The target was an XRE family transcriptional regulator from Bacteroidales, possibly a single domain of it, with this sequence: MTINERFGKIIRILYGGNKSAFASAIGVTPSVVDNITGKRQGNPSFEVIEKVSALAEVNIEWLITGKGEAFDFRSEEERRAQDIRRTSEVEIKLIEMLSTKDDTIRQQAEDIGRLKERINQLERRLEKTAGGANIEHTANAG

The site comprised a helix end bearing both basic and hydrophobic side chains, together with nearby loops. A 65-residue minibinder met it with two helices, starting from this sequence: GPSLAQLEARIRDRAERKRDIREFLAGHDVSREEREEYYRTLRYLDEEDEADRREMRRLRRREGR

Here is the predicted structure of the unmutated complex.
Amino acid sequence: MTINERFGKIIRILYGGNKSAFASAIGVTPSVVDNITGKRQGNPSFEVIEKVSALAEVNIEWLITGKGEAFDFRSEEERRAQDIRRTSEVEIKLIEMLSTKDDTIRQQAEDIGRLKERINQLERRLEKTAGGANIEHTANAG
Amino acid sequence: GPSLAQLEARIRDRAERKRDIREFLAGHDVSREEREEYYRTLRYLDEEDEADRREMRRLRRREGR
């Protein structure tokens, strides 16, 4: 289905085939609509596509790509409720990301602590070795 | 927000759209799938009319009409 045919579907399904009503609804002249849907099969401009996007019932991704559902019949109230839920989901996701970063910081602090203790142990061993040429009985150390 | 006059015009425009859709269905054979799309469109337009009528009632109460 071409983009021109998708314009035709909008007019049929949402406007009962009335091109003038569709043109009026998006704020273009009927000749613009005829150029797209008639014999010329003209390419719609970005301006025309932007004007169609103001129709809440039209999924603009479908108009442009032909993929997905053509129409969205959710009410304005339902769309607003979905936006509120999406905002809440973003807030929850941010809290989860901050918690993950806190866990990472805590783990790094523990790792630093372990490394500092290892350095301290190695420094004590170097001080004993630097104290002279000792012949030690390491074979009996158990 | 829209005025009372704008809301009335929206309801009139949707009445014309619903009439155009019903006339198309009466005069043409359409697939079952397309028929469902037309019925969903008609139901959507009815719901939008009801929402606008609620807003008109709200505006009229605030204006004391």

On the target, the helix supplied K9, R12, I13, L14 and Y15, while the loops added G16, N18, E57 and F73. All structures and effects described here were predicted rather than measured, and real binding may differ.

The first variant, Y38Q, replaced a tyrosine on binder helix 2 that lay against target R12 and I13. Predicted affinity decreased sharply, and no reliable complex emerged. In this setting, glutamine apparently could not make up for the ring's packing.

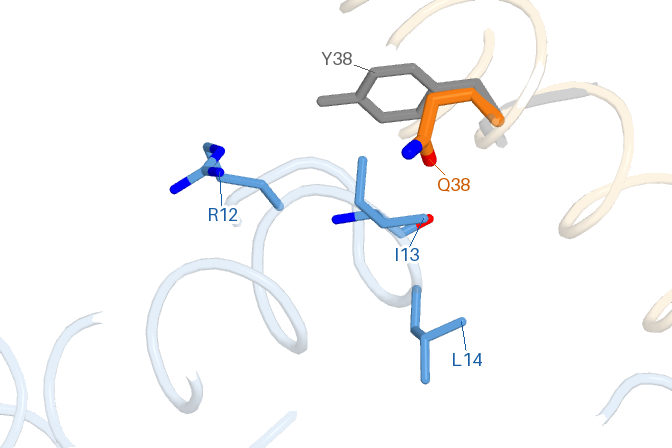
Y38Q overlaid on the reference pose near target R12, I13 and L14, with the old side chain gray, the new one orange and target residues blue. The close-ups each come from a single predicted structure, whose polar contacts are dashed; the text counts only contacts that most of the models share.

E37G/Y38K/E48D changed the same tyrosine along with binder E37, which paired with target K9 and touched I13, and binder E48, which grazed target S75 and E76. A large decrease in predicted affinity followed, leaving the binder's placement uncertain. Glycine may have loosened the helix, or lysine repelled the basic site, but the effects could not be separated.

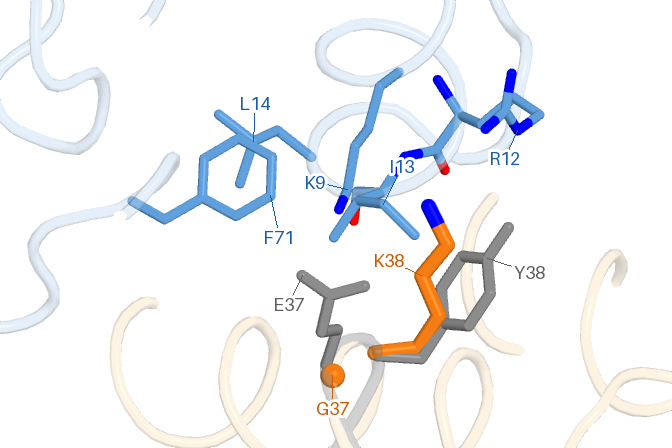
E37G and Y38K on the reference pose, beside target K9, R12, I13 and F71.

On binder helix 1, R17V removed an arginine that hydrogen-bonded to the target's L14 backbone, rested on Y15 and formed a salt bridge with E57. Predicted affinity fell steeply. No dependable pose remained, plausibly because a short, nonpolar valine could supply neither polar interaction.

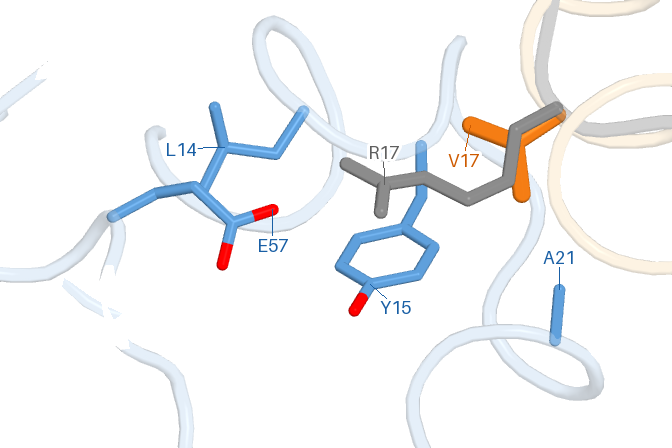
R17V on the reference pose, with target L14, Y15 and E57.

E34K reversed the charge of a helix 2 glutamate paired with target R12. The result was far lower predicted affinity and an unresolved binding mode. An attraction had probably become a repulsion.

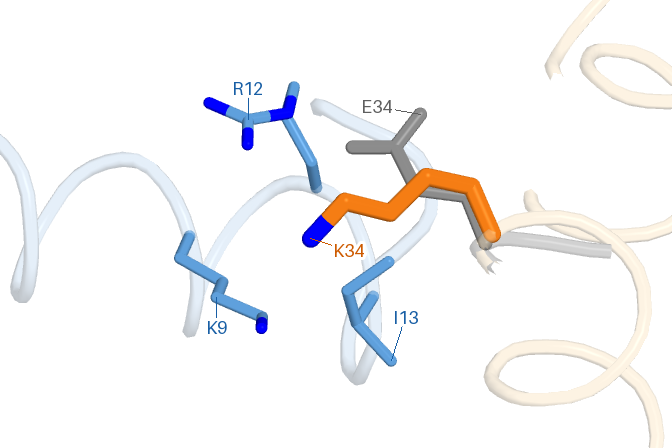
E34K superimposed on the reference pose near target K9, R12 and I13.

Farther along that helix, E47R reversed the charge of a residue with no consistent target contact. Predicted affinity increased, and this variant replaced the starting design as the reference. The arginine hydrogen-bonded to the backbone of target F73, suggesting that a long donor side chain could secure a loop that glutamate had left free.

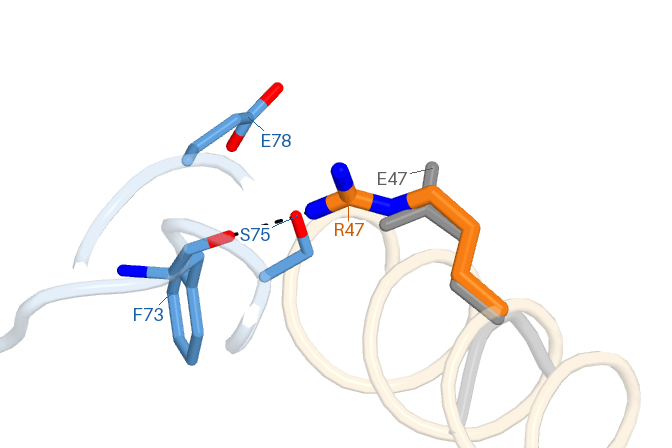
E47R beside target F73, S75 and E78.

R17M put methionine in place of the arginine engaging target L14, Y15 and E57. Predicted affinity decreased greatly, and the binder could not be placed reliably. Length and flexibility seemed insufficient without the charged, hydrogen-bonding tip.

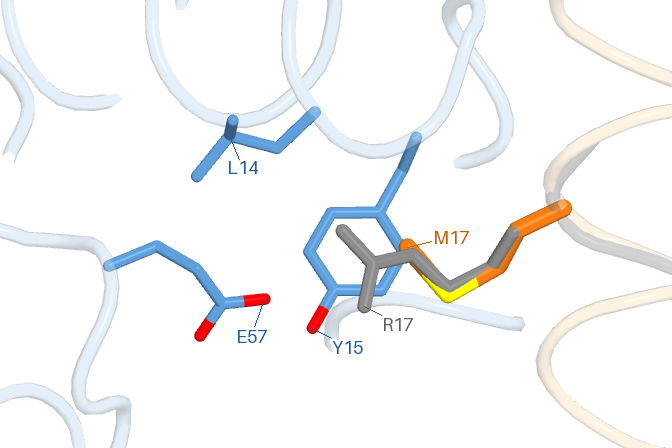
R17M on the reference pose, facing target L14, Y15 and E57.

F24A trimmed a helix 1 phenylalanine that only brushed target G16 in the reference. This increased predicted affinity and was carried forward. Alanine settled against G16 and binder I21 reached target L14, although binder T41 lost its hydrogen bond to the target's I13 backbone. Removing the ring probably allowed a closer fit.

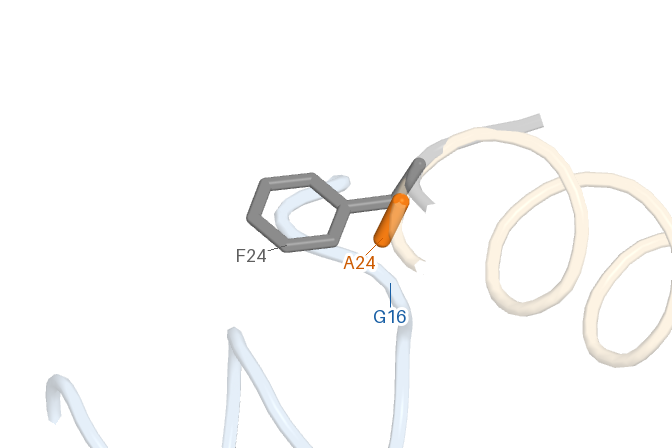
F24A next to target G16.

I21M/Y44K/R47M altered the binder's isoleucine on target L14, its tyrosine on E57 and F73, and its arginine bonded to the F73 backbone. Predicted affinity dropped a long way. Binder M21 touched target L14 and G16, while K44 kept the tyrosine's partners and formed a salt bridge with E57, but approached the positive target R79. Binder M47 merely skimmed target S75. Repulsion and the lost backbone bond may together have outweighed the gains.

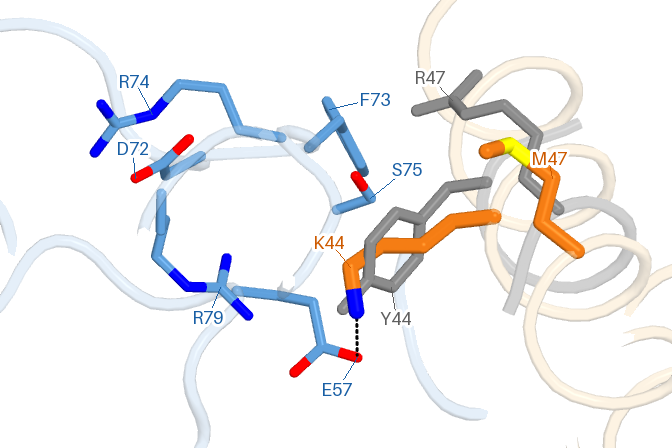
Y44K and R47M among target E57, F73, S75 and R79.

T41F enlarged a helix 2 threonine resting on target L14. There was a decrease in predicted affinity. The ring contacted target L14 and F73, and binder Y44 gained a hydrogen bond to target E57, but binder R17 lost its salt bridge there and I21 left L14. The added bulk likely disturbed its neighbours.

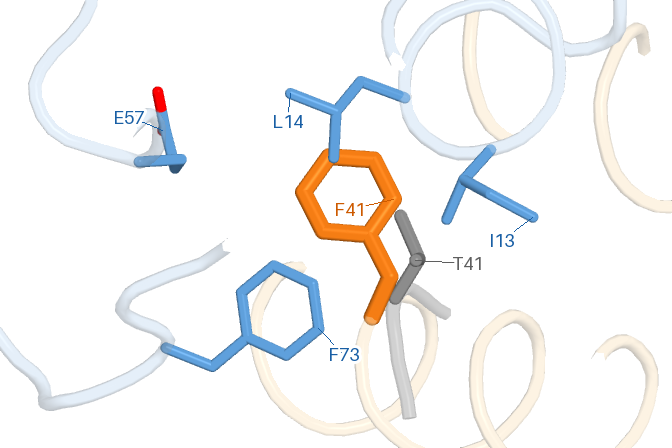
T41F amid target I13, L14, E57 and F73.

R17F/T41Y/E48K replaced that threonine, the arginine spanning target L14, Y15 and E57, and a glutamate close to the similarly charged target E76. Predicted affinity was much reduced, with no trustworthy pose. Losing binder R17 could have sufficed, given its earlier substitutions, though the other mutations may have contributed.

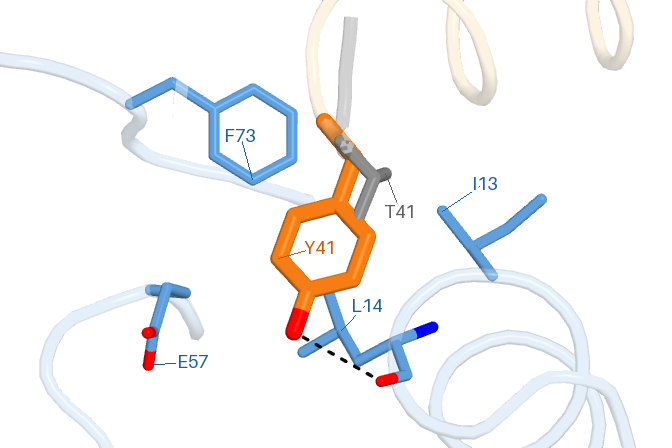
T41Y with target I13, L14, E57 and F73.

R17Y alone exchanged the arginine contacting target L14, Y15 and E57 for tyrosine. It caused a large decrease in predicted affinity and left the complex poorly defined. Tyrosine can pack and donate a hydrogen bond, but presumably lacked the charge and shape for this spot.

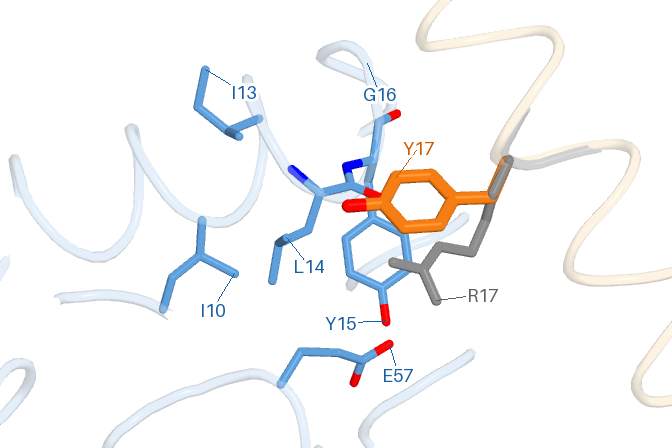
R17Y on the reference pose, near target L14, Y15, G16 and E57.

Y44E substituted an acid for the binder ring lying across target E57 and F73. Predicted affinity decreased heavily, and no convincing arrangement was found. Lost aromatic packing and repulsion from E57 were both likely causes.

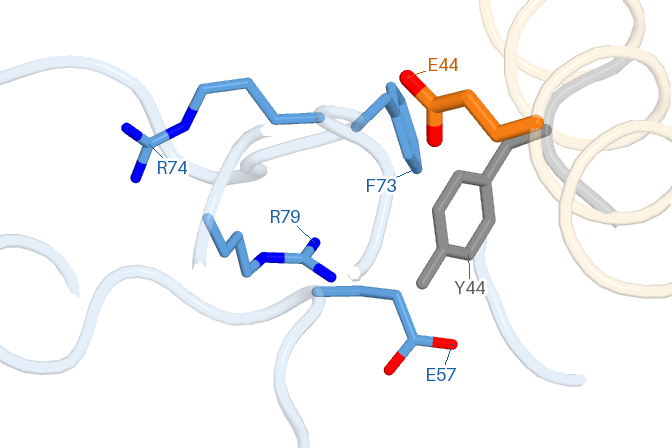
Y44E overlaid on the reference pose beside target E57, F73 and R79.

I21V shortened the helix 1 residue touching target L14. Predicted affinity was essentially unchanged, so the reference kept isoleucine. Valine touched target Y15 instead, and binder T41 regained its bond to the target's I13 backbone, perhaps an even trade.

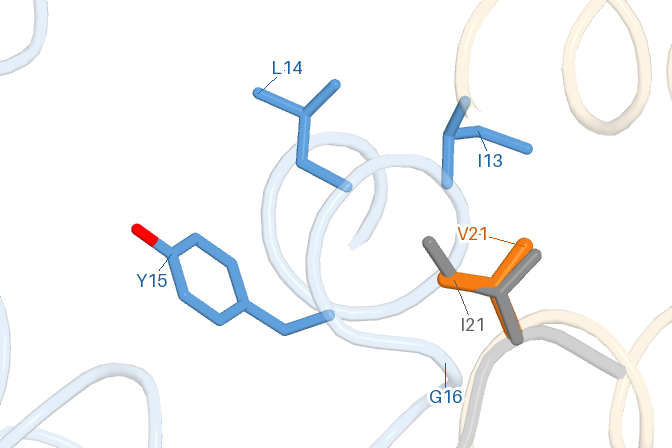
I21V alongside target I13, L14, Y15 and G16.

E16G/E37L/Y38Q changed a helix 1 glutamate without a lasting contact, the glutamate on target K9 and I13, and the tyrosine on target R12 and I13. Predicted affinity increased, and all three mutations entered the reference. Binder G16 stayed out of steady contact, L37 gave up the salt bridge and nestled against target I13 and F71, and Q38 bonded to the target's R12 backbone while touching I13. Binder E34 also met I13, and T41 recovered its backbone bond. Leucine's packing may have supported a glutamine that had fared badly alone, but no mutation could be credited individually, and the reference had also changed since then.

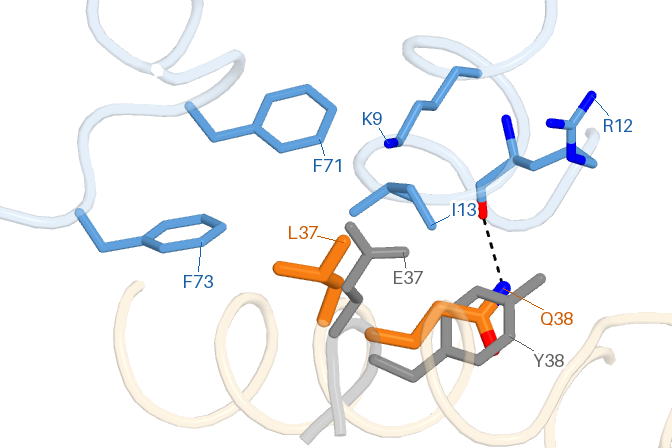
E37L and Y38Q with target K9, R12, I13 and F71.

R17A/T41N/Y44F replaced the arginine on target L14, Y15 and E57, the threonine on I13 and L14, and the tyrosine on E57 and F73, by now also hydrogen-bonded to target R79. The decrease in predicted affinity was large, and the pose was uncertain. Removing the arginine was again a plausible cause, so the other two mutations could not be judged.

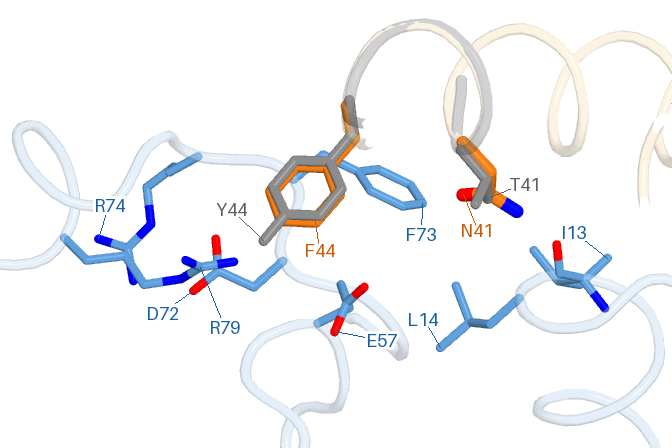
Y44F and T41N on the reference pose, near target I13, L14, E57, F73 and R79.

E34D shortened the binder acid that paired with target R12 and touched I13. Predicted affinity held about level, and the mutation was not retained. Aspartate kept both contacts, while binder E33 formed a salt bridge with target K9. Charge seemed to matter more than length here.

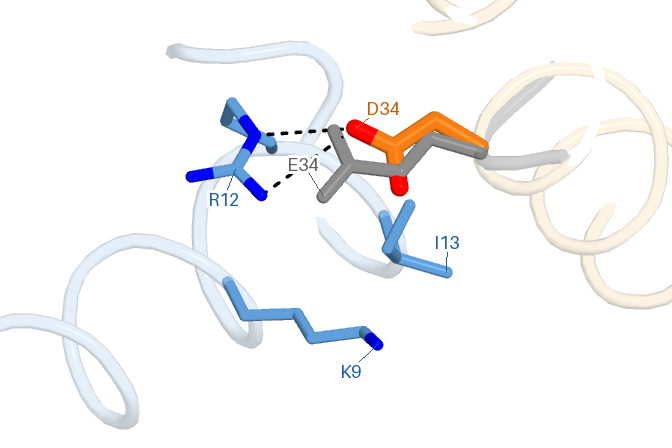
E34D beside target K9, R12 and I13.

The best design overall carried E16G/F24A/E37L/Y38Q/E47R, with a confidently modelled interface and far higher predicted affinity than the start: GPSLAQLEARIRDRAGRKRDIREALAGHDVSREERELQYRTLRYLDREDEADRREMRRLRRREGR

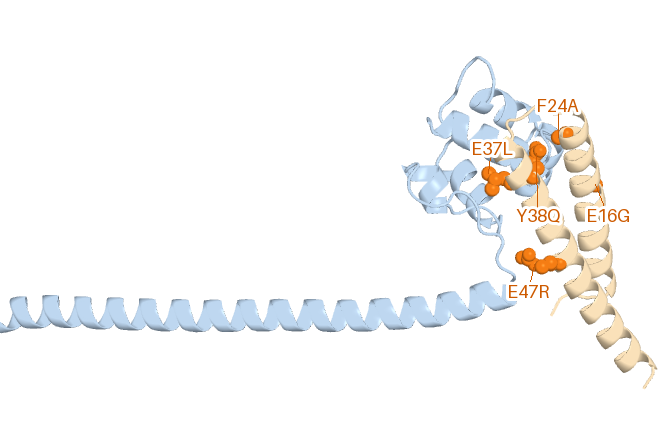
The final complex, with the target pale blue, the binder pale orange and side chains that differ from the start as orange spheres.

The predictions favored a binder that covered target I13, L14, F71 and F73 while bonding to the backbone and charged groups around them. The clearest preference was for arginine at binder position 17, joining target L14, Y15 and E57; valine, methionine and tyrosine were all poor substitutes. An acid at position 34 suited target R12, tyrosine at 44 suited E57, F73 and R79, and arginine at 47 reached the F73 backbone.

Between these anchors, the modelled interface preferred modest side chains on the binder: alanine at 24, isoleucine or valine at 21, and threonine at 41. Leucine at 37 and glutamine at 38 were supported only as a set with glycine at 16. The predictions argued against a positive charge at 34, an acid at 44, bulky rings at 24 or 41, and replacing binder Y38 without accompanying changes.